Scientist: A histidine on one helix of this Lactobacillaceae reductase meets both the CDR2 loop and the framework of our nanobody.

The target is MLYKYKKDYEKIVMGFLSYLTDFKNIRNLKDEMKLYNQTDEYQIFLYRPEPDQDFVGIVGIQMTEQFVMLRYISLAPNYRDQQNEFNLLADLAHAFPNDEVLATPEYARLLSDFTRQNHG

The starting nanobody is QVQLVESGGGLVQAGDSLTLSCAASGRTFGVYDMGWFRQHPGKEREFVASINQYGDSTYYADSVKGRFTISRDDVKNMVYLQMNSLKPEDTAVYYCAAESGVVGPMKPEEVDYWGQGTQVTVSS

A model of the two together, with the target as the first chain:
């Protein structure tokens, strides 16, 4: 299940972002949080498998006029496997039923594998 | 930024059916739990029904269970409240509501966005 970022979740989101190599640098992390606090073009969602669980990850996107660009996924260590990534991607696709979801180069293979698994 | 606009209210007789609609704007609609509240004259808003972002979990106030059904259409960004076997005590202004990150029935203080409301009047 995906949950829209709120300012109250800022520390949680920063924690998950810090797992990503680019955001181990505090300057990059602070700059990234500015995007989510100042613009609707860049959106971040918190992720948990069930409503009664703690958040276990985040997904960052960029919304364009015609599609949603997947920018990154960060999951807690115990959830770092393809099935949990696919479950998160399924939630993302459900959240944006009228948008095509595309990916940056780093996530293009994951999204391709997800699409192939769902079409069987 | 989600905007909610209710429609379908009106004057009906006891025993009639009525369908309320809520049109939602915004591309993030699919991440919200949706609900309906109602406000009787001189009273606070009370919870009526809610449906989670997937449409697979619903909650109803005891006073409407078995008579009202909430549903959602995420492609059209619509939420519906089917009201059957209407009673005079169902007379109220009905409000569409959206929230994210809450488990169970909605509480008014936890709602992120409200609609403007639509009047339902059930005459005896």

Colleague: That is target His94, numbering each chain sequentially rather than by an antibody scheme. All the structures and binding effects we discuss are computed predictions, not measurements.

Scientist: Each step modifies the parent sequence, the best binder so far. What about S100Q? In CDR3, Ser100 hydrogen-bonds to the backbone of target Lys4, and its own backbone bonds to Lys6.

Colleague: It is expected to help, and is kept. Gln100 loses the Lys6 bond but retains the other and lies against target Tyr3 and Lys4, probably covering that strand better with its longer side chain. Binder Thr28 gains contact with target Lys4 and Phe45, while binder Gln53 loses a bond to target Leu2.

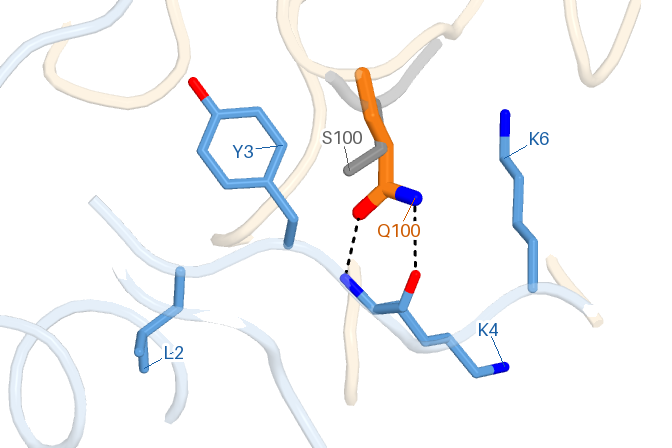
S100Q beside target Tyr3, Lys4 and Lys6, with the old side chain gray, the new orange and the target blue. Throughout, dashed lines are the polar contacts of just the one model drawn; the text goes by what most predictions agree on, which may be fewer bonds.

Scientist: And Y32A+Y54P+D112Q? Tyr32 grazes target Lys4, Tyr54 hydrogen-bonds to target Asp91 and rests on His94, and Asp112 forms a salt bridge with target Lys6.

Colleague: That is far inferior by the score, with no reliable binding pose. Removing both polar interactions may matter, but the substitutions cannot be judged separately.

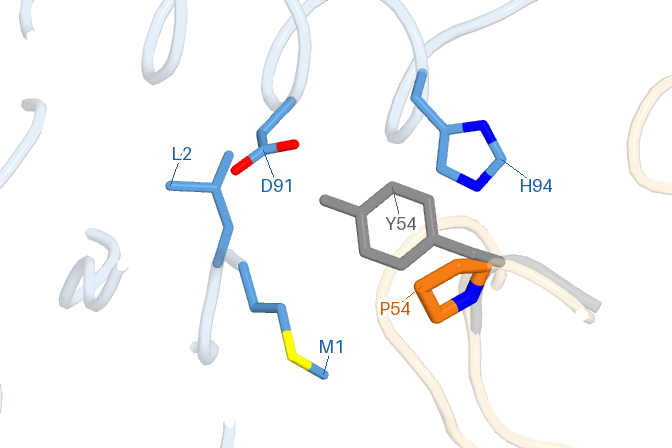
Y54P, overlaid on the earlier pose, near target Asp91 and His94.

Scientist: What does Q53R do? In CDR2, Gln53 touches target Met1, and its backbone bonds to His94.

Colleague: The score is essentially unchanged, so the parent sequence stays. Arg53 keeps those contacts and adds a bond to the target's Leu2 backbone, without evident benefit.

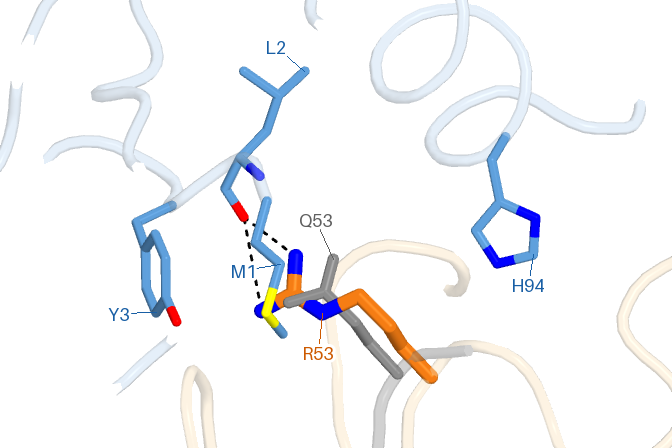
Q53R beside target Met1, Leu2 and His94.

Scientist: Take R27Y+G30N+V31I in CDR1. Arg27 touches target Met63, bonds to the Thr64 backbone and pairs with Asp99. Gly30 skims target His94 and Ala95, and Val31 sits against target Phe45.

Colleague: This is expected to hurt. Asn30 gains bonds to target His94 and Ile31 packs more widely, but Tyr27 keeps only target Met63. Losing arginine's salt bridge and hydrogen bond may outweigh the gains.

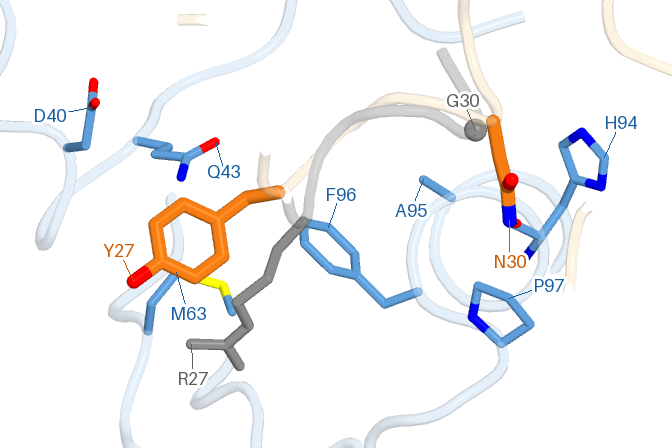
R27Y+G30N near target Met63, His94 and Ala95.

Scientist: How does V31S fare, changing only the valine against target Phe45?

Colleague: It is expected to hurt badly, and no dependable pose emerges. The aromatic ring probably needs a nonpolar partner, which small, polar serine cannot supply.

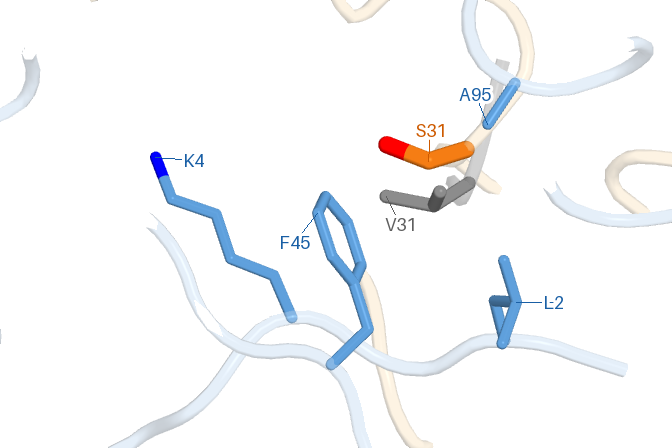
V31S beside target Phe45 and Ala95.

Scientist: And V31A+Y54H+D112G? On the target, the valine meets Phe45, the tyrosine Asp91 and His94, and the aspartate Lys6.

Colleague: By the score it is far inferior, and its placement is uncertain. Trimming contacts in every CDR at once plausibly leaves too little support.

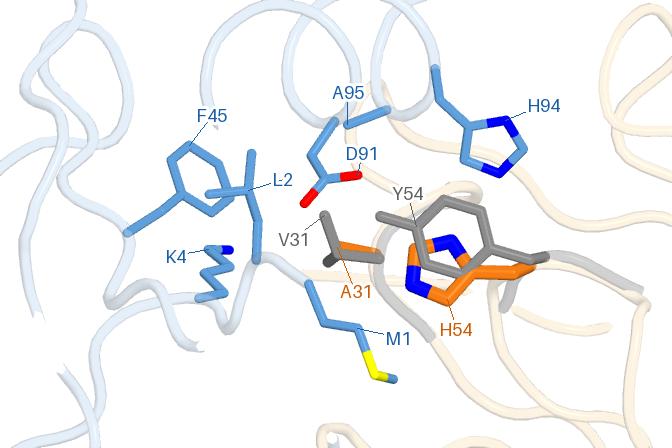
V31A+Y54H, overlaid on the earlier pose, near target Phe45, Asp91 and His94.

Scientist: Consider R27F+G30Q+D112Y. Arg27 and Asp112 pair with target Asp99 and Lys6, respectively, and Gly30 brushes the target helix.

Colleague: It is expected to hurt greatly, with no convincing pose. Neither aromatic replacement can form a salt bridge, a possible cause, though Gln30 may contribute.

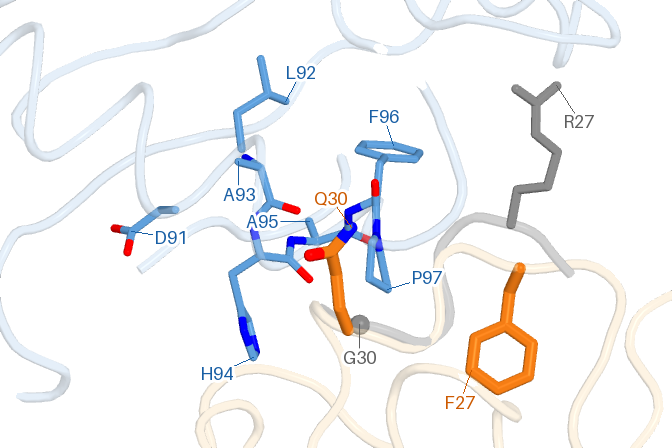
R27F+G30Q, overlaid on the earlier pose, near target His94, Ala95 and Phe96.

Scientist: What of G30E+Q53N+G101N? Gly30 borders target His94 and Ala95, Gln53 meets target Met1 and His94, and Gly101 just reaches target Tyr3 and Arg48.

Colleague: This step is far inferior by the score and gives no trustworthy contacts. The glycines may provide room or backbone shapes that larger residues cannot.

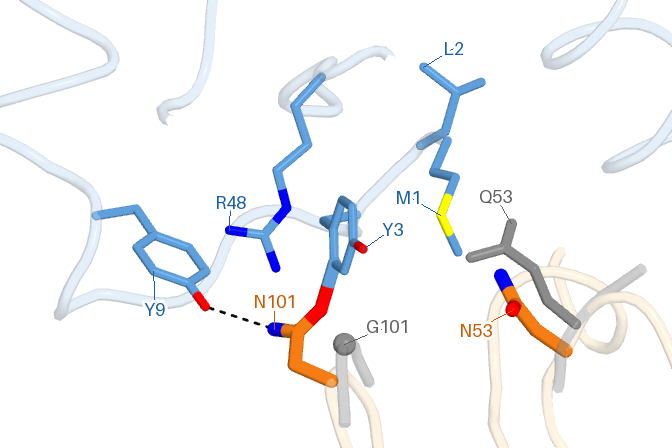
Q53N+G101N near target Met1, Tyr3 and Arg48.

Scientist: And R27V+G30D+Y54Q? This replaces the arginine at target Met63, Thr64 and Asp99, the glycine beside the helix, and the tyrosine at target Asp91 and His94.

Colleague: It is expected to hurt severely, leaving the pose unresolved. Losing arginine's charge, losing tyrosine's ring or crowding the helix could each be responsible.

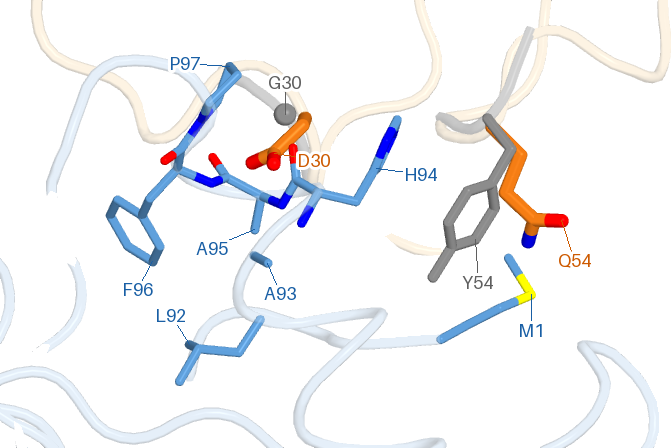
G30D+Y54Q, overlaid on the earlier pose, near target Met1, His94 and Ala95.

Scientist: What happens with T28K? Thr28 nestles among target Lys4, Phe45 and Phe96.

Colleague: Lysine is far inferior by the score, and the binder cannot be placed reliably. A long, positive side chain probably fits poorly beside aromatic rings and another lysine.

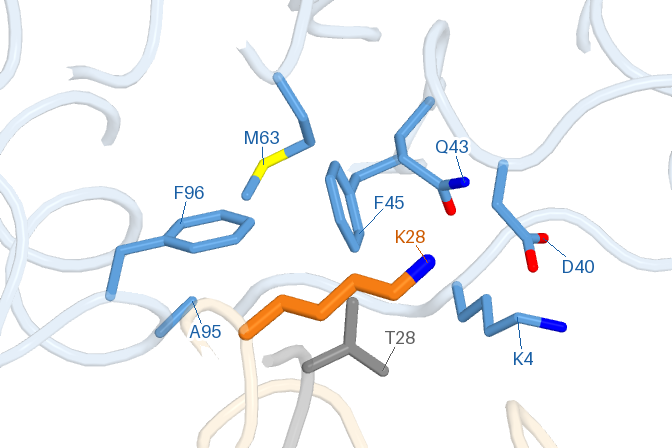
T28K among target Lys4, Phe45 and Phe96.

Scientist: How about Y54W, where tyrosine bonds to target Asp91 and leans on His94?

Colleague: That is expected to hurt. Trp54 lies against target Met1, Asp91 and His94 but lacks the hydrogen bond, suggesting that a larger ring cannot make up for tyrosine's hydroxyl.

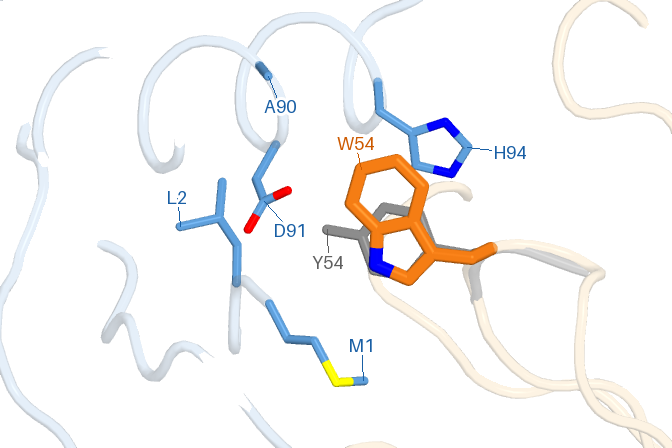
Y54W beside target Met1, Asp91 and His94.

Scientist: The parent sequence still carries only S100Q. What about T28S+Q53R+P105L? Thr28 touches target Lys4, Phe45 and Phe96, Gln53 meets target Met1 and His94, and Pro105 has no lasting contact.

Colleague: This is superior by the score and becomes the parent sequence. Ser28 keeps only target Phe96, Arg53 adds the bond to target Leu2, and Leu105 finds no steady partner. Binder Arg27 gains target Phe96, while target Ala95 gains packing from binder Val31 and a backbone-to-backbone bond with binder Gly30. CDR1 may settle closer, but no single substitution can take the credit.

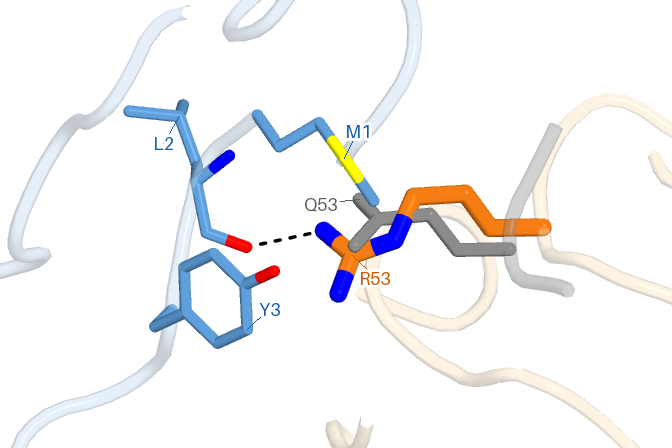
Q53R beside target Met1, Leu2 and Tyr3.

Scientist: And V31I alone, with Val31 now against target Phe45 and Ala95?

Colleague: It is expected to help, and carries forward. Ile31 has the same partners, so its extra carbon presumably fills the nonpolar space better. The earlier setback with R27Y+G30N+V31I may therefore stem from the other substitutions.

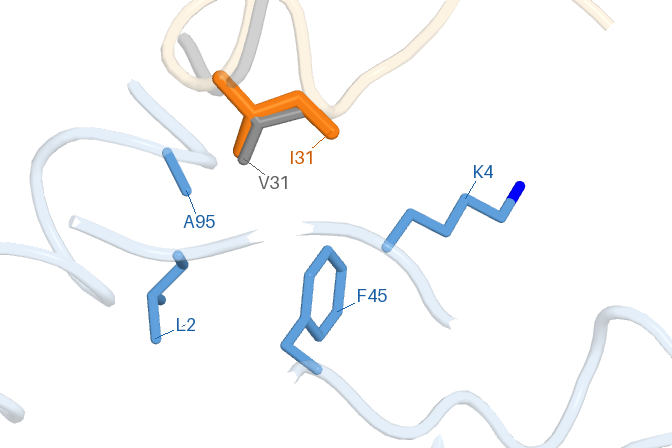
V31I beside target Phe45 and Ala95.

Scientist: What about reverting with I31V+R53Q+Q100S? On the target, the isoleucine meets Phe45 and Ala95, the arginine Met1, Leu2 and His94, and the glutamine Tyr3 and Lys4.

Colleague: The result is far inferior by the score. Most contacts survive, but Ser100 lacks the packing against target Tyr3 and Lys4. Shorter side chains at binder positions 31 and 100 are the likely cause, given their single steps.

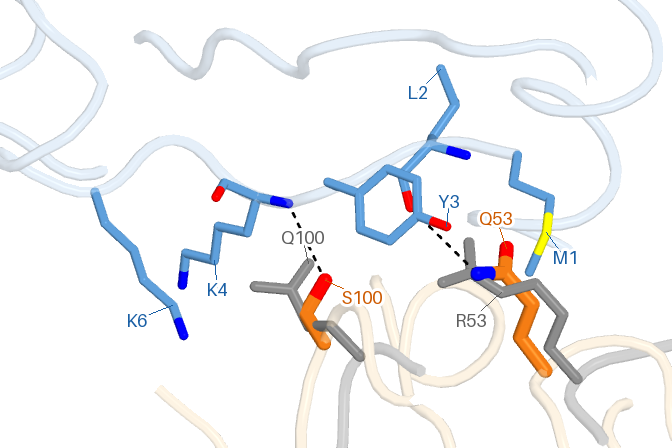
R53Q+Q100S near target Met1, Tyr3 and Lys4.

Scientist: And R27Y+F29N+R53P? Arg27 engages target Met63, Thr64 and Asp99, Phe29 grazes target Ala95 and Pro97, and Arg53 meets target Met1, Leu2 and His94.

Colleague: It is expected to hurt a great deal, with no credible pose. Tyrosine cannot keep the salt bridge, and the other substitutions might distort their loops.

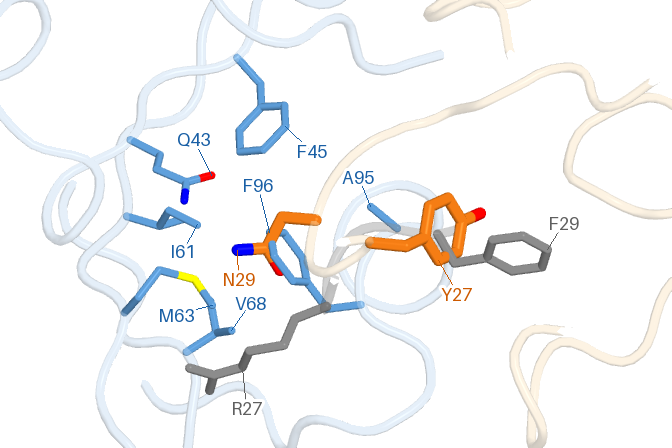
R27Y+F29N, overlaid on the earlier pose, near target Met63, Ala95 and Phe96.

Scientist: Consider S28T+I31V+V103I. Ser28 touches target Phe96, Ile31 target Phe45 and Ala95, and Val103 target Pro51 and Asp52.

Colleague: By the score, that is far inferior. Thr28 adds target Phe45 and Val31 keeps the same partners, but Ile103 loses target Asp52. Binder Gly30 also loses its bond to target Ala95, and binder Asp74 its contact with target Pro97. The CDR1 reversions may seat that loop less well.

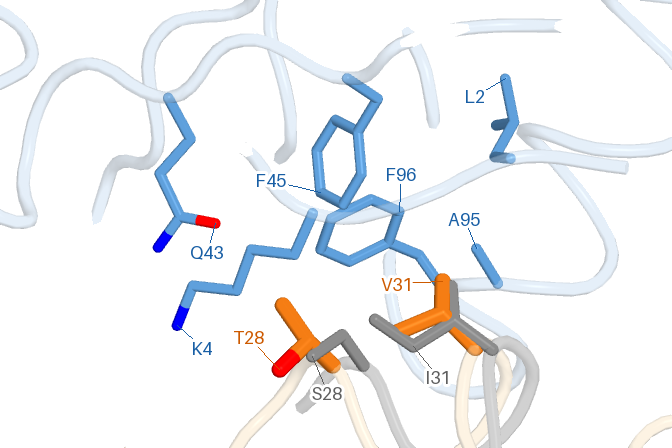
S28T+I31V near target Phe45, Ala95 and Phe96.

Scientist: What about S28N+R53S+V103I? On the target, the serine meets Phe96, the arginine Met1, Leu2 and His94, and the valine Pro51 and Asp52.

Colleague: This combination is expected to help, and is kept. Asn28 and Ile103 retain those partners, while Ser53 keeps only its backbone bond to target His94. The backbone of binder Gly30 now bonds to that histidine too, which may explain the gain, though no substitution is isolated.

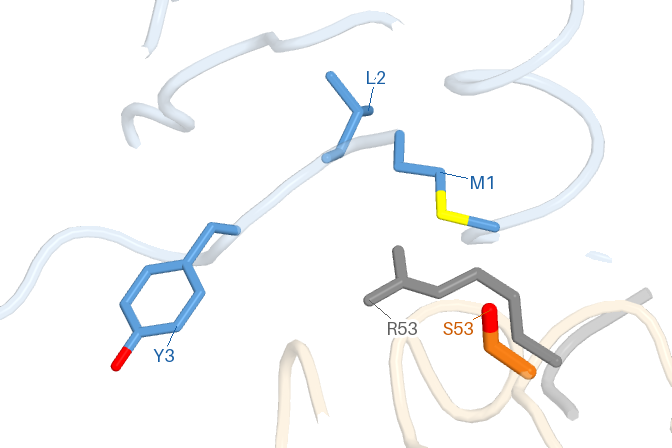
R53S beside target Met1, Leu2 and Tyr3.

Scientist: Which design is best overall?

Colleague: That one, carrying T28N+V31I+Q53S+S100Q+V103I+P105L. It is far superior to the start by the score, with a confidently predicted interface.

Its sequence is QVQLVESGGGLVQAGDSLTLSCAASGRNFGIYDMGWFRQHPGKEREFVASINSYGDSTYYADSVKGRFTISRDDVKNMVYLQMNSLKPEDTAVYYCAAEQGVIGLMKPEEVDYWGQGTQVTVSS

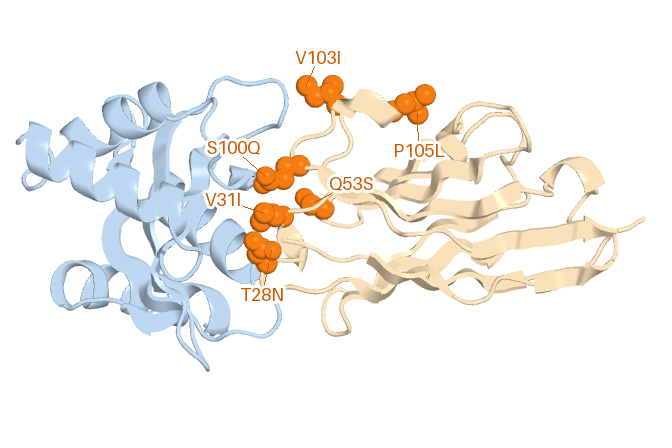
The whole final complex, with the target pale blue, the binder pale orange and side chains that differ from the start as orange spheres.

Scientist: So what does this target want from a binder?

Colleague: The predictions most clearly favor a sizeable nonpolar residue, isoleucine, at binder position 31 against target Phe45 and Ala95; glutamine at 100 along target Tyr3 and Lys4; and tyrosine at 54, offering a ring to target His94 and a hydrogen bond to Asp91.

They also favor keeping binder Arg27 and Asp112 opposite target Asp99 and Lys6, and binder Gly30 with its backbone bonded to the helix, although that evidence comes from combined substitutions. Binder position 28 seems to suit a small, neutral residue beside target Phe96. Position 53 accepts glutamine, arginine or serine, probably because its backbone makes the lasting bond.

In the binder, the predictions argue against lysine at 28, serine at 31 and tryptophan at 54, and less certainly against proline in CDR2 or giving up a salt bridge for more packing.